Nanobody mutations against a Lachnospiraceae carrier domain-containing protein

Target, a carrier domain-containing protein from Lachnospiraceae: MEQKEIKDMIKEIVCMISGKKMEIVDDMSLFKYINALDAVYVVMEIEKRTGKNLSGKFKNKSDVMTVNGLTKLLL

Starting nanobody (VHH), numbered sequentially along the chain: QVQLVESGGGLVQAEGSLRLSCLVSGDIRYVIAMGWYRQAPGKQREFVARILSSGSEEYADSVRGRFTISKDNSKKTLYLQMGSLQPEDTAVYYCRLRQQQEYWGQGTQVTVSS

Computed backbone of the complex, before any changes:
Amino acid sequence: MEQKEIKDMIKEIVCMISGKKMEIVDDMSLFKYINALDAVYVVMEIEKRTGKNLSGKFKNKSDVMTVNGLTKLLL
Amino acid sequence: QVQLVESGGGLVQAEGSLRLSCLVSGDIRYVIAMGWYRQAPGKQREFVARILSSGSEEYADSVRGRFTISKDNSKKTLYLQMGSLQPEDTAVYYCRLRQQQEYWGQGTQVTVSS
């Protein structure tokens, strides 16, 4: 799975869950764009689309909750 | 669970055009990307074009401006319109679909004569 495909997917999911069209900065905390409940739904949708399990991988929660952080977990 | 069948390849003269089709069957609710790759004899398979989750289209530099990727969701079909074809475009063209798993078609031969 290519890095650019993963990043594009994450951004599309964030926009879909929030209901907003946004330009998302890859290193910015997703909590600048969405609340904690939305973030749960974002992670669930990522797991659904990729088939990967992200549970237990959020040791540094704010650092991981960026487009770049999530992409690194999905590579 | 997902099957991809390419069609539309063939022999064409340089500067000619071809339209490739990729019929998709199976469950595609979770598609992350879909696109086209090609492999010439003795070379590695290379990226040609793709449509991302956002709907954004990407093209290899070698085909930008000459090829157009598109899809028809009602027909579950991905297309590659190839224009201004050159002998260097001669290859087997593969349809690719990415979701939880990666799916590839069998390929369709495109041969561009001078």
């Amino acid at each position: 799975m290519e890095q650019k495909e993963i990043k594009d997917m994450i951004k599309e999911i964030v926009c879909m869950i929030s209901g907003k069209k946004m330009e998302i900065v890859d290193d910015m905390s997703l909590f600048k764009y969405i609340n904690a409940l939305d973030a749960v739904y974002v992670v669930m949708e990522i797991e659904k689309r990729t088939g990967k399990n992200l549970s237990g991988k959020f040791k540094n929660k704010s650092d991981v909750m960026t487009v770049n952080g999530l992409t690194k977990l999905l590579l | 669970q997902v099957q991809l069948v390419e069609s539309g390849g063939g022999l064409v003269q340089a500067e000619g055009s071809l339209r490739l089709s990729c019929l998709v069957s199976g469950d595609i609710r979770y598609v992350i990307a879909m696109g086209w790759y090609r492999q010439a004899p003795g070379k590695q398979r290379e990226f040609v074009a793709r449509i991302l989750s956002s709907g954004s289209e990407e093209y290899a530099d070698s085909v930008r401006g000459r090829f157009t990727i598109s899809k028809d969701n009602s027909k579950k079909t991905l297309y590659l319109q190839m224009g201004s074809l050159q002998p260097e475009d001669t290859a087997v063209y593969y349809c690719r679909l990415r979701q939880q798993q990666e799916y590839w078609g069998q390929g369709t031969q495109v041969t561009v004569s001078s």

Every structure described here, and every gain, loss or lack of change in binding, is a computational estimate rather than a measurement.

Mutant 1. The S54T substitution is predicted to be neutral with respect to affinity for the target. Binder S54, in CDR2, hydrogen bonds to target D8 through both its backbone and its side chain. Threonine retains the hydroxyl and both bonds, and it adds packing against target D8 and E12. The site appears to have room for an extra methyl group, but the added contact brings no clear benefit. The starting sequence remains the working design.

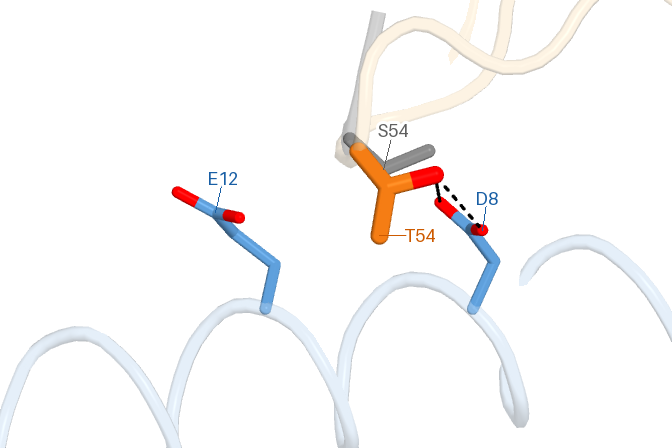
S54T beside target D8 and E12, with the old side chain in gray, the new one in orange and the target's residues in blue. In every panel, a dashed line is a polar contact in that particular model; the text counts only contacts that most of the models share.

Mutant 2. Introduced into the binder, L52Y gives a predicted affinity that is severely compromised. L52, in CDR2, rests against E5 and D8 on the target's N-terminal helix. With tyrosine there, the complex cannot be modelled with confidence, so there are no new contacts to compare. A likely reason is that leucine fits closely against the nonpolar stems of these acidic side chains, in a space that cannot take a longer, rigid ring. L52 stays.

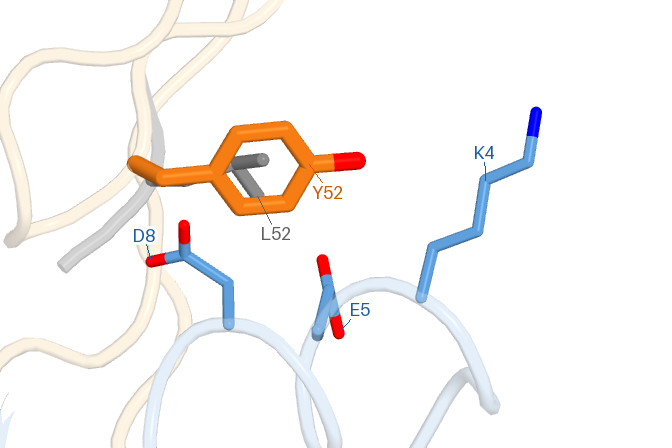
L52Y with target K4, E5 and D8.

Mutant 3. The E58D variant is predicted to be a stronger binder than the working design. Binder E58, in CDR2, packs against target K4 and forms a salt bridge with it, and aspartate does both as well. The contacts therefore do not explain the gain, although a side chain that is one methylene shorter may give up less flexibility when the charges pair. E58D is carried forward into the working design.

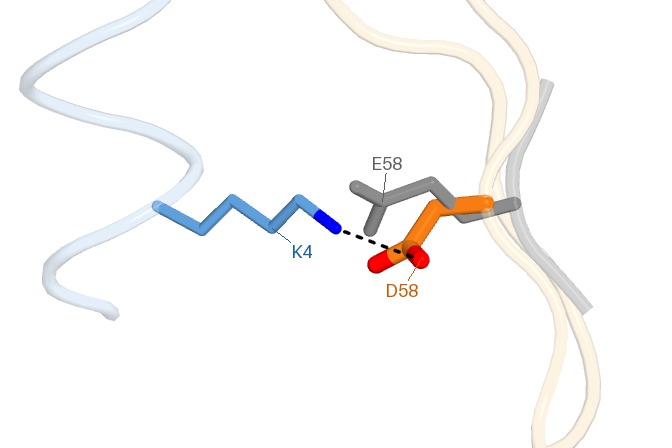
E58D next to target K4.

Mutant 4. S54Y is expected to render the binder much less potent at binding the target. Both hydrogen bonds from binder position 54 to target D8 disappear, and the tyrosine lies against target E12 instead. The neighboring binder residue S53 picks up a hydrogen bond to target E12 but loses its packing on target M9, which suggests that the loop has shifted. Serine and threonine both hold a hydroxyl close to the backbone, within reach of D8, whereas the tyrosine hydroxyl is probably too far out. S54 is retained.

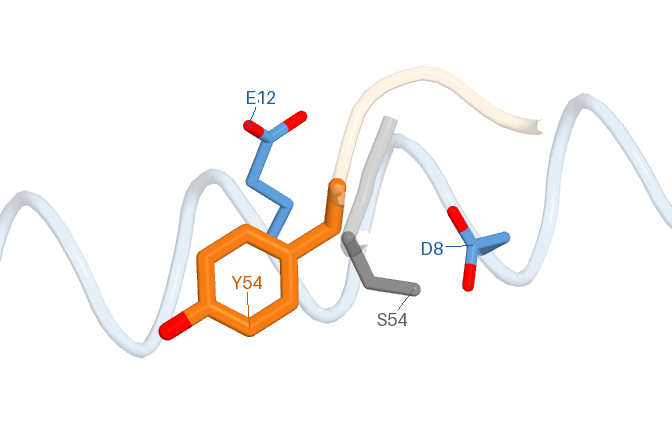
S54Y with target D8 and E12.

Mutant 5. The binder with D58S is a far weaker predicted hit than the working design. The mutation removes the carboxylate that pairs with target K4, and no reliable binding mode emerges for the mutant. Serine is polar, but it is short and uncharged and cannot make a salt bridge. Since glutamate and aspartate both support the complex, the negative charge seems to be what matters at this CDR2 position. The working design keeps D58.

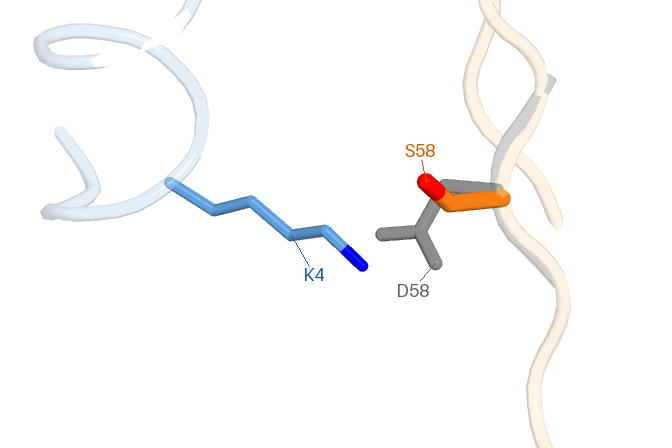
D58S near target K4, with the variant laid onto the earlier design's pose.

Mutant 6. The I32D substitution sharply reduces predicted affinity for the target. In the working design, I32 of CDR1 packs against target M1, E5 and M9, and the aspartate mutant has no well-defined placement on the target. A branched hydrocarbon is a natural partner for two methionines. Aspartate would put a charge against that nonpolar surface and next to the like charge of target E5, and either effect could account for the loss. I32 stays.

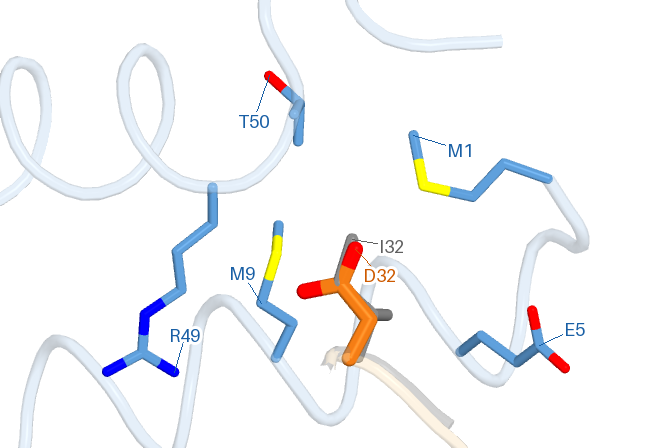
I32D overlaid on the earlier design's pose, with target M1, E5, M9, R49 and T50.

Mutant 7. Introduced into the binder, R98S gives an improved computed affinity. R98, in CDR3, packs against target M1 without forming a salt bridge, and serine only grazes that residue. The gains appear elsewhere: binder I32 now packs against target R49 and T50, and binder E102 hydrogen bonds to the backbone of target M1. Removing a long, charged side chain that has no charged partner on the target may let the surrounding residues settle closer. R98S joins E58D in the working design.

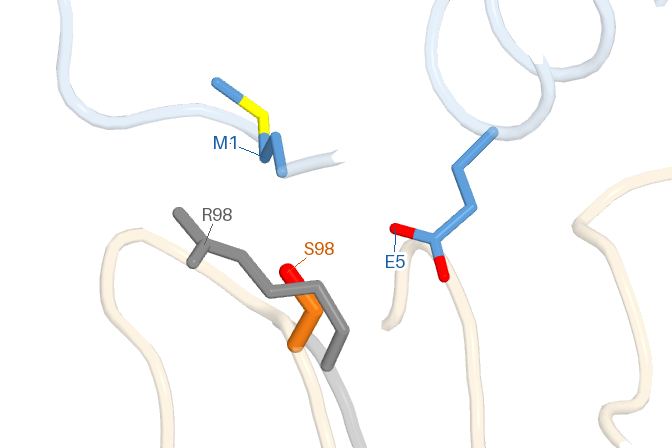
R98S with target M1 and E5.

Mutant 8. The S53Y variant is modelled as a stronger binder than the working design. S53, in CDR2, makes a backbone hydrogen bond to target D8 and packs against target M9 and E12. Tyrosine preserves all of this and reaches further, to target I13 and R49. In addition, the backbones of binder R29 and V31 in CDR1 now hydrogen bond to target R49, and binder S54 packs against target E12. The ring appears to fill space between two target helices, where its broad face suits the methionine, the isoleucine and the long arginine side chain. S53Y is carried forward, making the working design S53Y/E58D/R98S.

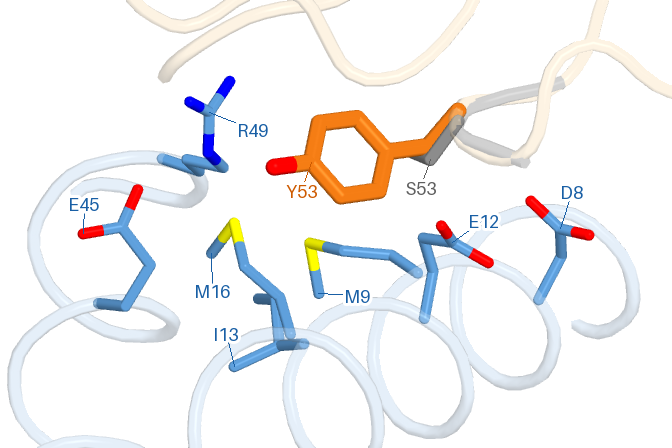
S53Y among target D8, M9, E12, I13, M16, E45 and R49.

Mutant 9. D58E renders the binder neither more nor less potent in the prediction. This return to the original CDR2 residue keeps the salt bridge with target K4 but loses the packing against it. The advantage of aspartate seen in mutant 3 does not show up now that S53Y and R98S are present, so the preference between the two acids may depend on the rest of the interface. The charge is the more consistent requirement. D58 remains in the working design.

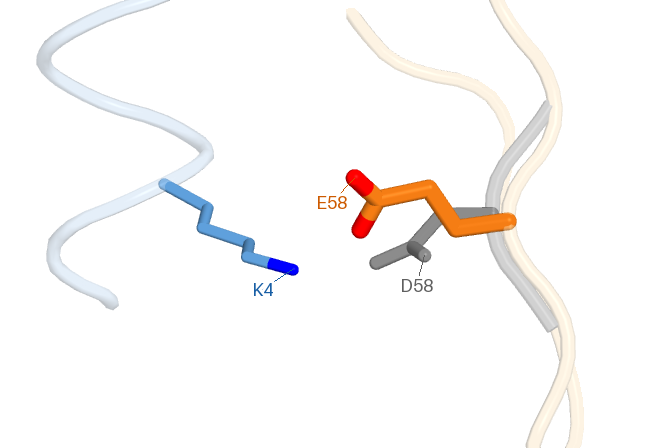
D58E next to target K4.

Mutant 10. With Y53R, the binder is predicted to be a much weaker hit than the working design. Y53 lies against target M9, E12, I13 and R49, and replacing it with arginine leaves the binding mode uncertain. Arginine could in principle pair with E12, but it would also bring a positive charge close to R49 and to the nonpolar M9 and I13. Length alone evidently does not substitute for the uncharged ring. Y53 is kept.

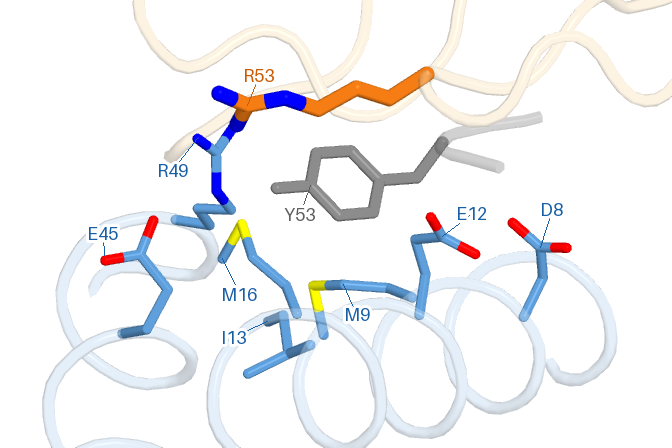
Y53R superimposed on the earlier design's pose, with target D8, M9, E12, I13, M16, E45 and R49.

Mutant 11. The Y30Q substitution leaves predicted affinity for the target about the same. Y30, in CDR1, packs against target K48 and R49, while glutamine makes a hydrogen bond to R49 instead. The backbone hydrogen bonds from binder R29 and V31 to target R49 are lost, as is the packing of binder I32 on target E5. The new bond may compensate, but the contacts do not fully explain why so many losses cost so little. This part of CDR1 seems able to engage R49 in more than one way. The working design keeps Y30.

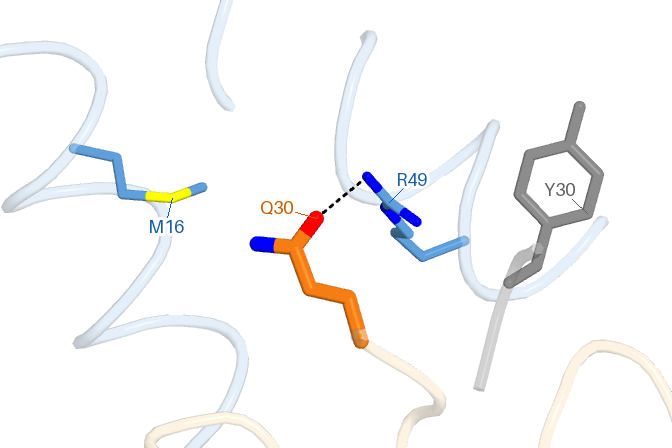
Y30Q with target M16 and R49, with the old binder laid onto the new pose.

Mutant 12. Introduced into the binder, R96Y leads to a steep fall in expected affinity. R96, in CDR3, forms a salt bridge with target E5, and no trustworthy complex is obtained with tyrosine in its place. Binder R50 also pairs with E5, but that second arginine apparently cannot make up for a neutral, rigid ring at position 96. The contrast with R98S is useful: that arginine had no acidic partner on the target and could be spared, whereas this one has a partner. R96 stays.

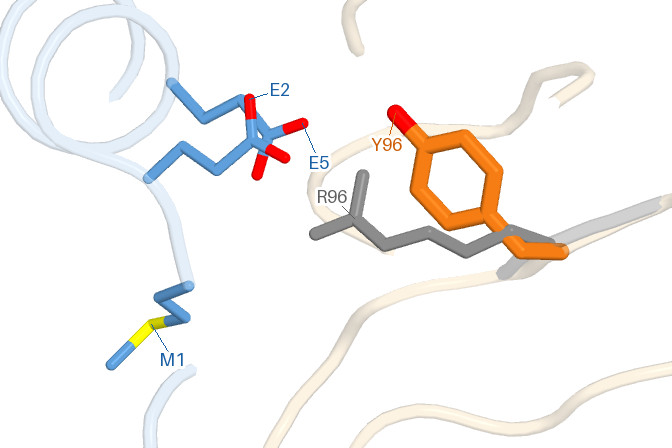
R96Y placed on the earlier design's pose, with target M1, E2 and E5.

Mutant 13. The L52Y variant, now made on the S53Y/E58D/R98S background, is predicted to be a far weaker binder than the working design. Binder L52 still packs against target E5 and D8, and tyrosine again yields no dependable structure of the complex. Getting the same result on two backgrounds points to a local problem of fit. The ring that helps at position 53 seems to have no room just one residue earlier in CDR2. L52 is retained.

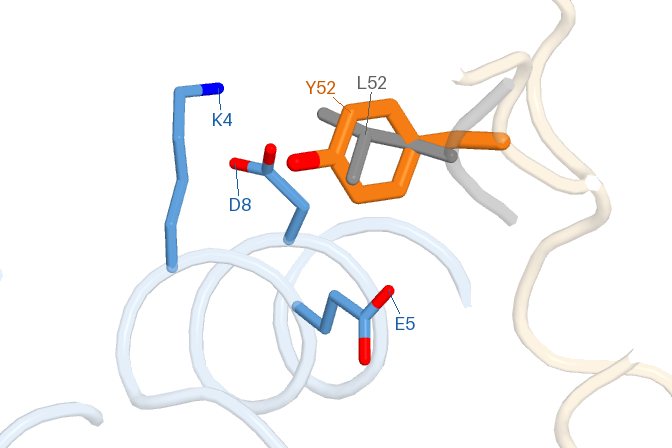
L52Y in the triple mutant, with target K4, E5 and D8.

Mutant 14. Y53N renders the binder much less potent, as modelled. Asparagine makes only glancing contact with target D8, E12 and R49, giving up the backbone hydrogen bond to D8 and the packing on target M9 and I13. The backbone bonds from binder R29 and V31 to target R49 also go, though mutant 11 lost those at little cost. Smaller size is unlikely to be the whole explanation, because the original serine kept the D8 bond and the M9 contact. The polar amide may sit poorly on this partly nonpolar patch and unseat the loop. Y53 stays.

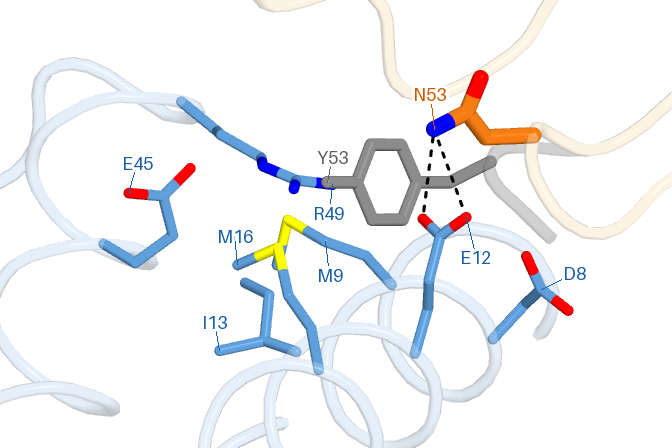
Y53N among target D8, M9, E12, I13, M16, E45 and R49.

Mutant 15. The binder carrying Q99W is computed to be a far weaker hit than the working design. Q99, in CDR3, has only a marginal contact with target R49, and the tryptophan mutant cannot be positioned on the target with any certainty. Losing so slight a contact does not explain the result. The bulky indole may crowd the interface or disturb the adjacent binder Q100, which hydrogen bonds to the backbone of target K48 and R49. Q99 is kept.

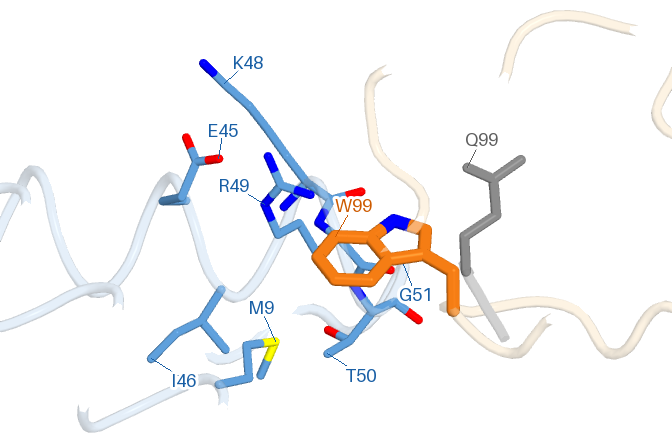
Q99W laid onto the earlier design's pose, with target M9, E45, I46, K48, R49, T50 and G51.

Mutant 16. The S54H substitution greatly reduces predicted affinity for the target. In the working design, binder S54 makes two hydrogen bonds to target D8 and packs against target E12, while the histidine mutant has no convincing bound structure. Histidine can donate a hydrogen bond, but its ring probably cannot do so from the tight position that serine occupies. This fits the other mutations here, with the small hydroxyl-bearing threonine tolerated and the bulky tyrosine not. S54 stays.

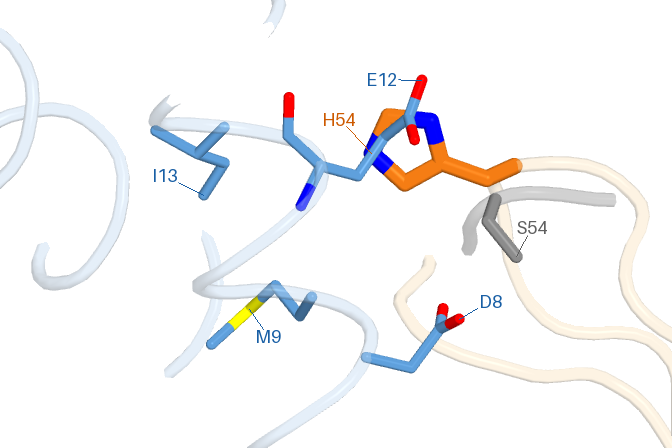
S54H overlaid on the earlier design's pose, with target D8, M9, E12 and I13.

The best design overall is S53Y/E58D/R98S. Its interface is modelled with confidence, and it is predicted to bind far better than the starting nanobody.

Final sequence: QVQLVESGGGLVQAEGSLRLSCLVSGDIRYVIAMGWYRQAPGKQREFVARILYSGSEDYADSVRGRFTISKDNSKKTLYLQMGSLQPEDTAVYYCRLSQQQEYWGQGTQVTVSS

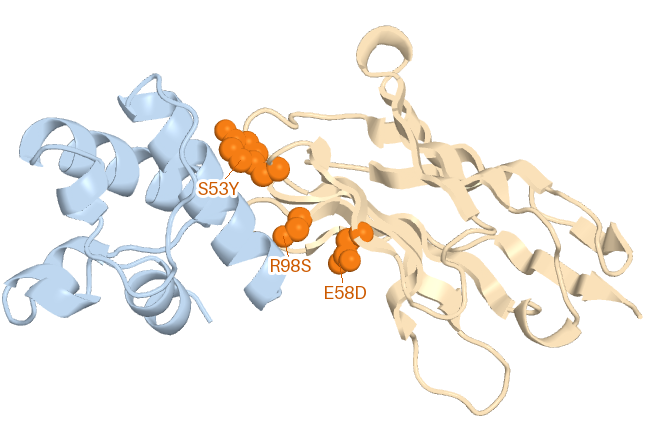
The whole final complex, with the target in pale blue, the binder in pale orange and the side chains that differ from the start as orange spheres.

Against this target, the predictions favor a binder that matches the charges along the N-terminal helix and covers the nonpolar surface beside them. They favor an acid at binder position 58 for target K4, arginine at 96 for target E5, and serine or threonine at 54 for target D8. Packing is best served by isoleucine at 32, leucine at 52 and tyrosine at 53, whose ring spans target M9, E12, I13 and R49. Serine is preferred to arginine at 98, and position 30 accepts either tyrosine or glutamine. The modelled interface also includes binder R50 pairing with target E2 and E5, binder Y37 bonding to target E2, and binder Q100 holding the backbone of target K48 and R49, although none of these three binder positions is tested by mutation. The predictions argue against removing the charge at 58 or 96, putting an acid at 32, replacing the tyrosine at 53 with arginine or asparagine, and placing bulky rings at 52, 54 or 99.